# Redesigning a nanobody against a TfoX C-terminal domain

The target was a bacterial TfoX C-terminal domain-containing protein, possibly one domain of a longer chain. Its binding site was a mostly helical surface where hydrophobic side chains lay among charged and polar ones.

Target sequence: MELTDLPNIGPKLAENLCRVGVTTPEQLRELGAQESFLRIRAQVDPTACFHQLTALAGAEDGIPKKALSQEKKAALRTFFDSL

Starting nanobody: QVQLQESGGGLVQPGGSLRLSCAASGLTSSRNLMSWYRQAPGKERELVATTYSLIGYIQYADSVKGRFTISRDNAKNTVSLQMNSLKPEDTAVYYCNLLELSRGGVAHYWGQGTQVTVSS

Predicted complex (target, then binder):
Amino acid sequence: MELTDLPNIGPKLAENLCRVGVTTPEQLRELGAQESFLRIRAQVDPTACFHQLTALAGAEDGIPKKALSQEKKAALRTFFDSL
Amino acid sequence: QVQLQESGGGLVQPGGSLRLSCAASGLTSSRNLMSWYRQAPGKERELVATTYSLIGYIQYADSVKGRFTISRDNAKNTVSLQMNSLKPEDTAVYYCNLLELSRGGVAHYWGQGTQVTVSS
Repeated sequence: MELTDLPNIGPKLAENLCRVGVTTPEQLRELGAQESFLRIRAQVDPTACFHQLTALAGAEDGIPKKALSQEKKAALRTFFDSL
Repeated sequence: QVQLQESGGGLVQPGGSLRLSCAASGLTSSRNLMSWYRQAPGKERELVATTYSLIGYIQYADSVKGRFTISRDNAKNTVSLQMNSLKPEDTAVYYCNLLELSRGGVAHYWGQGTQVTVSS
């Protein structure tokens, strides 16, 4: 199963994940969306936006990013705003 | 229960230096962001600097870059802020903040704040 088989993960985000050592869906779920996003922001793209974080969070949970609960979106916003 | 204790605030002349420290206790996760925020009277609280526990992620507000340095000691769960070349506009209450990361969520903790006053 490839990263691009996950919801919300297109070729560019999959490439960025691979550059930070996340090459499989299992690795993404184990590391988590927040840690993966931090690594991308630190090592690949310092301009990575909130929408990329929600894409990762949805992919971790196996759902489209628009299906994330408001509670989870608020937690992601709190995390993103501290960066 | 996570608790944060700040120290190191005080009164200093323009151009002077201070070092703030914040010790965290009661952590349940090795994945956390420790940050300094500040709030001047009549202004909104603003992020000053942040650092992550596991990788070399550090960010500064533009207004403090080159003057302030954040560092952390993961063995003691302590973050410090070295503030050099202080200006009157740096006067604020400085707050330690910790975000403890968990599966798809965060737990947010604040210190009580320490006053920094830059004045002649």

Residues are numbered sequentially along each chain, not by an antibody scheme. At the start, the nanobody's CDR2 covered target Glu35, Leu38 and Arg39, CDR1 reached target Phe79 and Leu83, and CDR3 lay against target Gln34, Ala75, Thr78 and Phe79.

All structures and binding outcomes here were computed predictions rather than measured results. Each round applied one or more swaps to the best design so far, called the baseline.

## Round 1: Ser102Thr

Ser102, in CDR3, only grazed target Gln34. The swap scored about level with the baseline and was not kept. Threonine made the same marginal contact, so its extra methyl group apparently found little to do.

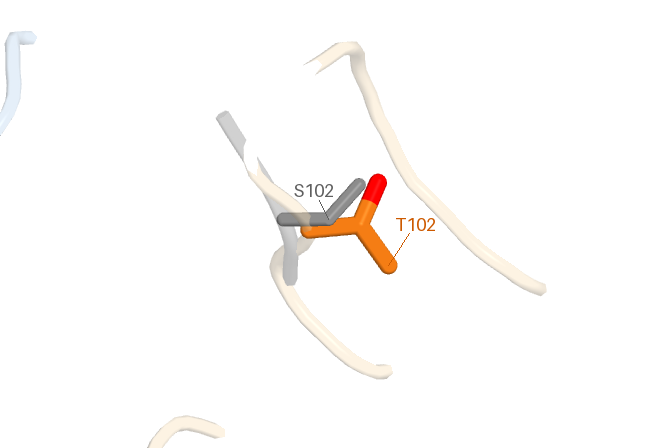
Ser102Thr, with the old side chain gray and the new one orange; target residues, blue in close-ups, are too distant to appear here. Dashes in these pictures mark polar contacts in a single prediction; some don't hold up in repeat predictions, and the text doesn't count them.

## Round 2: Ile55Glu

Ile55, in CDR2, rested against target Leu38 and Arg39. Glutamate was predicted to impair binding severely, and no reliable pose emerged. Although a nearby arginine might seem to invite an acid, losing hydrophobic cover over Leu38 probably cost more than a charge pair could repay.

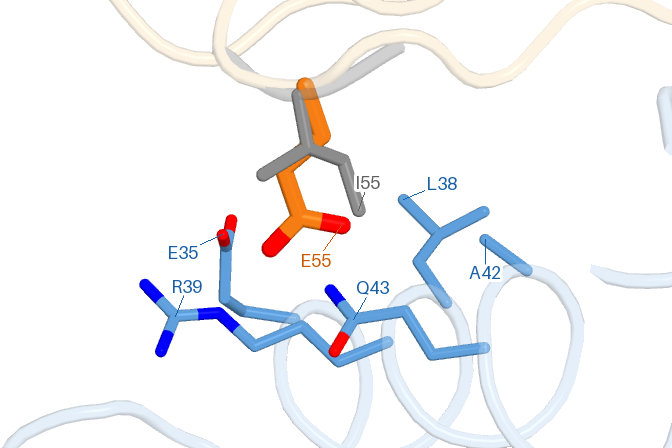
Ile55Glu, overlaid on the baseline pose, with target Glu35, Leu38, Arg39, Ala42 and Gln43.

## Round 3: Thr50Ser + Leu99Gln

Thr50, in CDR2, hydrogen-bonded to the backbone of target Ser82, while Leu99, in CDR3, lay against target Thr78 and Phe79. Predicted binding was essentially unchanged, and the baseline stood.

Ser50 preserved the backbone bond. Gln99 still contacted Phe79 and added a hydrogen bond to Ser82. Binder Leu33 and Tyr37 also engaged Ser82, and binder Leu101 reached target Glu35, but binder Val106 lost its hold on target Ala75 and Thr78. The gains and losses may have cancelled.

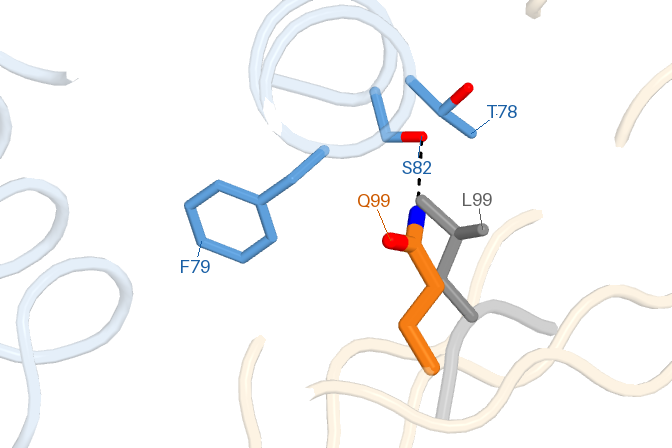
Leu99Gln beside target Thr78, Phe79 and Ser82.

## Round 4: Leu101Ser

Leu101, in CDR3, nestled against target Gln34 and Phe79. With serine there, the design scored far below the baseline and could not be placed confidently. A small hydroxyl-bearing side chain presumably could not replace leucine's nonpolar bulk against the aromatic ring.

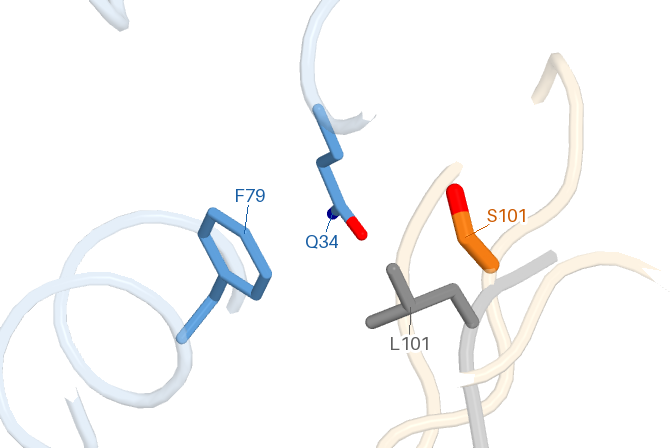
Leu101Ser beside target Gln34 and Phe79.

## Round 5: Thr50His + Ile55Glu + Gly105Gln

Thr50 bonded to the backbone of target Ser82, Ile55 covered target Leu38 and Arg39, and Gly105, in CDR3, brushed target Gln34 and Ala75. Together the swaps were predicted to impair binding greatly, leaving no dependable pose. Ile55Glu had done as much alone, so the other two could not be judged.

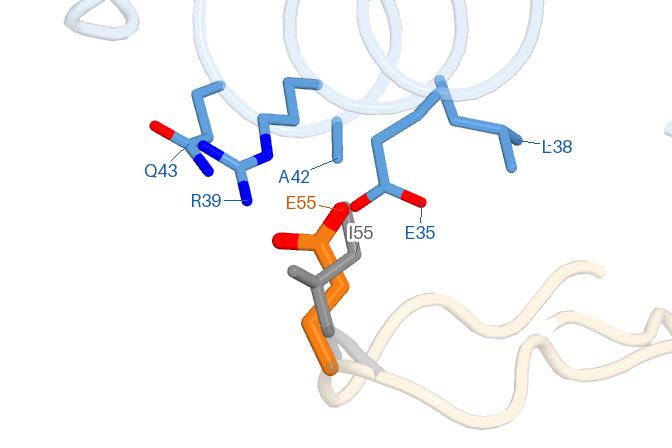
Ile55Glu, superimposed on the baseline pose, near target Glu35, Leu38, Arg39, Ala42 and Gln43.

## Round 6: Leu54Gly + Ala107Glu + His108Ser

Leu54, in CDR2, skimmed target Glu35. In CDR3, Ala107 had no consistent partner, and His108 leaned on target Thr78. The combination scored above the baseline and replaced it.

None of the new residues contacted the target steadily, so direct contacts did not explain the gain, and no single swap could be credited.

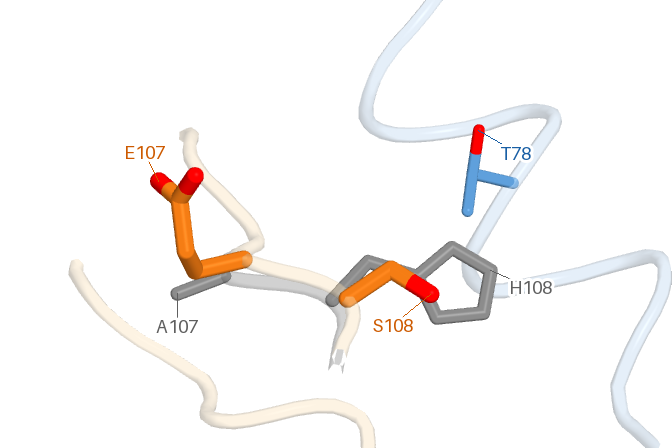
His108Ser and Ala107Glu, with target Thr78.

## Round 7: Leu33Tyr + Leu99Tyr + Gly105Arg

Leu33, in CDR1, sat against target Phe79 and Leu83, and Leu99 against target Thr78. The backbone of Gly105 now hydrogen-bonded to target Gln34. This variant scored far below the baseline, with no trustworthy pose. The tyrosines may have crowded spaces suited to leucine, although the arginine could also have contributed.

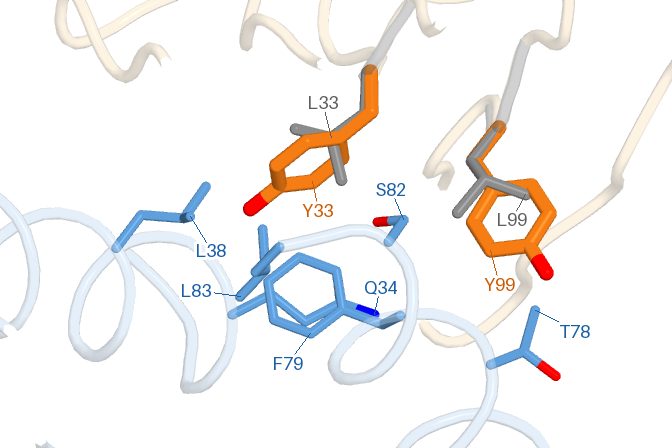
Leu99Tyr and Leu33Tyr, overlaid on the baseline pose, with target Gln34, Leu38, Thr78, Phe79, Ser82 and Leu83.

## Round 8: Gly105Leu

Gly105 held target Gln34 through a backbone hydrogen bond. Leucine was predicted to improve binding and was carried forward.

Leu105 retained that bond and laid its side chain against target Glu71 and Lys72, whose methylene groups offer nonpolar surface despite their charged tips. The backbones of binder Arg103 and Gly104 also gained hydrogen bonds to target Lys72 and Gln34, respectively. The added packing probably helped seat this stretch of CDR3.

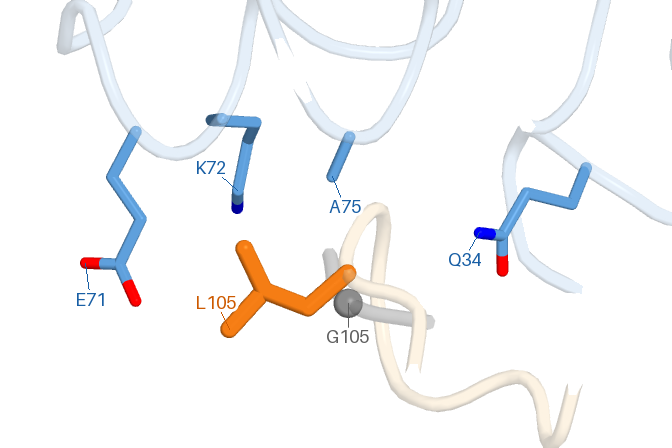
Gly105Leu among target Gln34, Glu71, Lys72 and Ala75.

## Round 9: Tyr52Phe + Arg103Glu

Tyr52, in CDR2, pressed against target Glu35 and Leu38 and hydrogen-bonded to Glu35. Arg103 formed salt bridges with target Glu60 and Asp61, also lying against Glu60 and bonding to its backbone. Its own backbone bonded to target Lys72, whose like charge was close by. The pair of swaps scored far below the baseline.

Phe52 kept the packing but lost the hydrogen bond, and Glu103 only grazed Lys72. Binder Gly104 and Leu105 lost their bonds to target Gln34, and Leu105 slipped from Lys72. Repulsion from the acidic pair plausibly displaced the loop, though the missing hydroxyl may also have mattered.

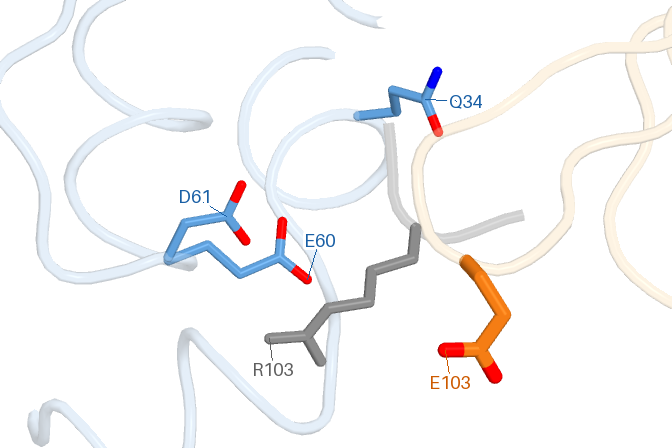
Arg103Glu with target Gln34, Glu60 and Asp61.

## Round 10: Gly54Leu + Ser108Gln

Neither Gly54 nor Ser108 had a lasting contact with the target. The variant scored above the baseline, and both swaps were kept.

The restored Leu54 lightly touched target Glu35, as Gln108 did target Thr78. Such faint contacts explained little. Leucine might have stiffened CDR2, but its removal had been part of the gain in round 6, so its own contribution remained unclear.

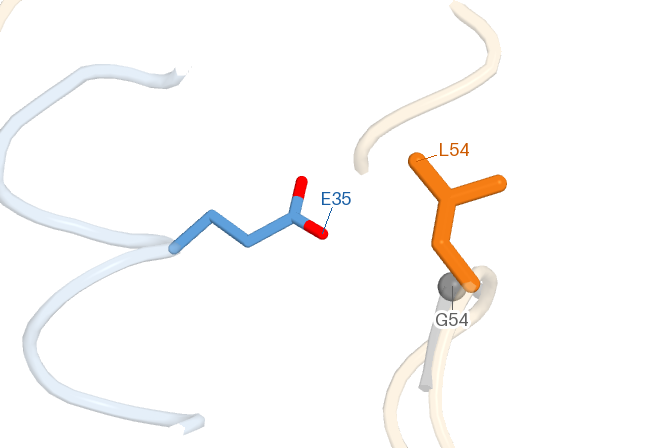
Gly54Leu beside target Glu35.

## Round 11: Leu54Met + Ile55Asn + Ser102Asn

Leu54 and Ser102 made glancing contact with target Glu35 and Gln34, respectively, while Ile55 lay on target Leu38 and Arg39. The swaps were predicted to impair binding sharply, and the pose became uncertain. A polar amide in place of Ile55 was the likeliest cause, though it was not tested alone.

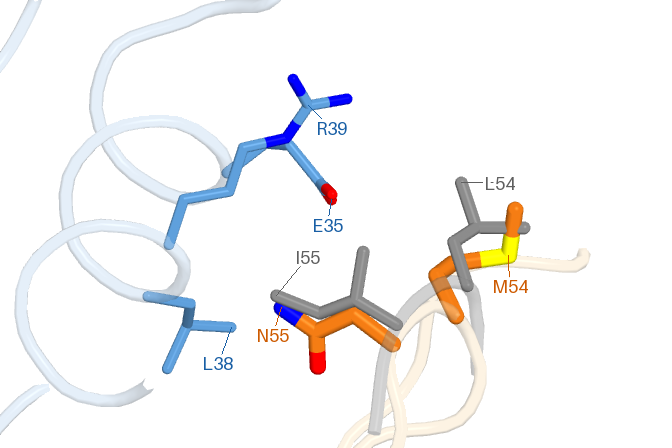
Ile55Asn and Leu54Met near target Glu35, Leu38 and Arg39.

## Round 12: Leu33Asp + Tyr57Glu + Leu99Asn

Leu33 contacted target Phe79 and Leu83, and Leu99 target Thr78. Tyr57, in CDR2, spanned target Leu38, Arg41, Ala42 and Leu83. The design scored far below the baseline and yielded no credible pose. Burying carboxylates against nonpolar groups is costly, which probably compounded the loss of three packing side chains.

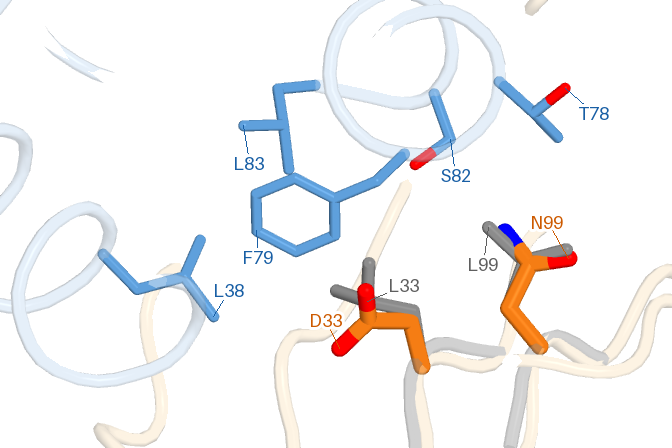
Leu33Asp and Leu99Asn, overlaid on the baseline pose, with target Leu38, Thr78, Phe79, Ser82 and Leu83.

## Round 13: Ser35Ala + Leu54Tyr + Ile55His

Binder Ser35, in CDR1, just reached target Ser82. Leu54 brushed target Glu35, and Ile55 covered target Leu38 and Arg39. These swaps were predicted to impair binding by a wide margin.

Ala35 made no stable contact, and Tyr54 remained peripheral. His55 lay against target Glu35 and hydrogen-bonded to it, but no longer covered Leu38 or Arg39. The new polar bond seemed a poor exchange for that packing, although the other swaps may have shared the blame.

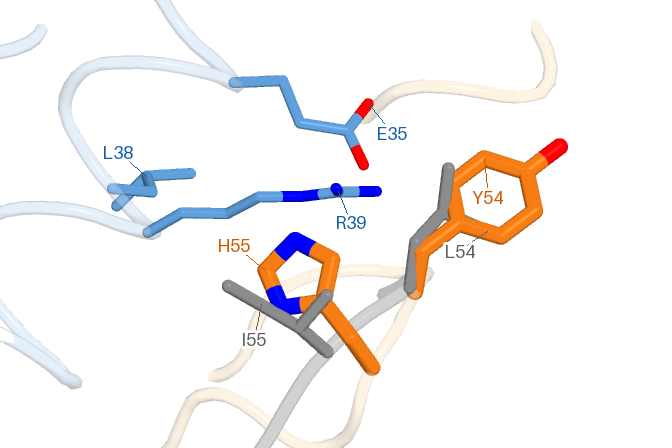
Ile55His and Leu54Tyr with target Glu35, Leu38 and Arg39.

## Round 14: Ser35Trp + Ile55Trp + Gly104Val

Ser35 lay at the edge of target Ser82, Ile55 sat on target Leu38 and Arg39, and the Gly104 backbone bonded to target Gln34. The result scored far below the baseline, without a reliable placement. The tryptophans may have been too large, or valine may have resisted a loop shape that glycine allowed.

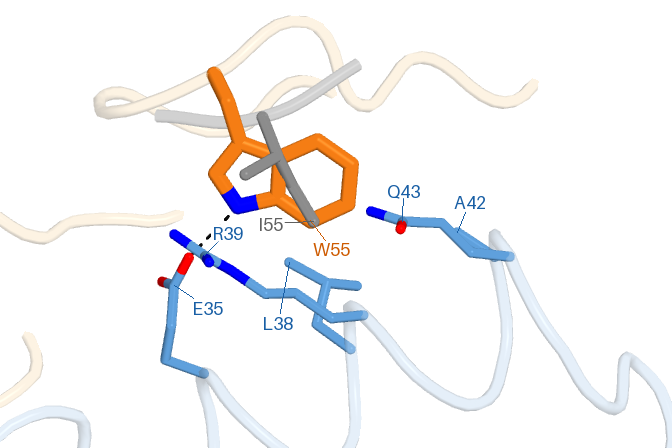
Ile55Trp among target Glu35, Leu38, Arg39, Ala42 and Gln43.

## Round 15: Ser35Asp + Tyr52Phe

Ser35 grazed target Ser82, while Tyr52 contacted target Leu38 and hydrogen-bonded to target Glu35. The two swaps were predicted to impair binding heavily, and no convincing pose was found. Both variants containing Phe52 had now fared badly, which suggested a role for the hydroxyl, but a partly buried Asp35 could also have explained this loss.

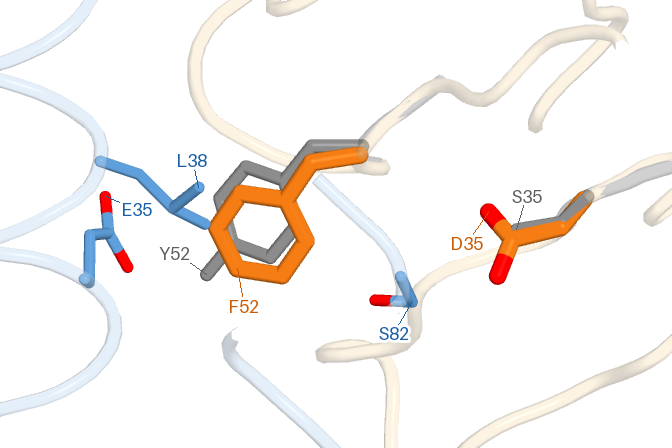
Tyr52Phe and Ser35Asp, superimposed on the baseline pose, with target Glu35, Leu38 and Ser82.

## Round 16: Ile55Thr

Ile55 again began against target Leu38 and Arg39. Threonine scored far below the baseline and left the pose unresolved. It shares isoleucine's branching but is shorter and more polar, so the position appeared to need nonpolar reach as well as shape.

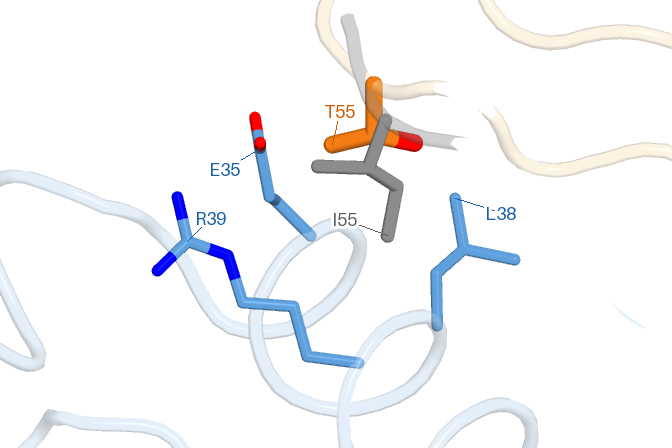
Ile55Thr beside target Glu35, Leu38 and Arg39.

## The final design

The best design came from round 10 and scored far above the start, with a confidently modelled interface. Its net changes were Gly105Leu + Ala107Glu + His108Gln, position 54 having returned to leucine.

Final nanobody: QVQLQESGGGLVQPGGSLRLSCAASGLTSSRNLMSWYRQAPGKERELVATTYSLIGYIQYADSVKGRFTISRDNAKNTVSLQMNSLKPEDTAVYYCNLLELSRGLVEQYWGQGTQVTVSS

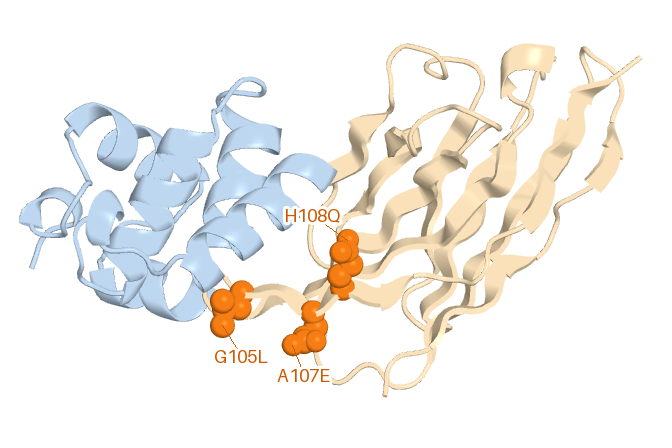
The final complex, with the target pale blue, the nanobody pale orange and side chains that differ from the start as orange spheres.

## What this target wanted from a binder

The predictions favored hydrophobic cover over target Leu38, Phe79 and Leu83. Single swaps gave the clearest support to binder Ile55 and Leu101, both medium-sized aliphatic residues. Combined swaps were consistent with keeping Leu33 and Tyr57 for packing, and Tyr52 for its hydrogen bond to target Glu35. Serine at binder position 50 and glutamine at 99 were tolerated together.

In CDR3, the predictions favored leucine at 105 against target Glu71 and Lys72, the only gain traced to one swap. Less directly, they supported a positive Arg103 facing target Glu60 and Asp61, and a backbone at 104 and 105 able to bond to target Gln34.

They disfavored polar or acidic replacements for binder Ile55 and a small polar residue at 101. On the weaker evidence of combined swaps, they also argued against acids at binder positions 33, 35, 57 and 103, and large aromatic rings at 33, 35, 55 and 99.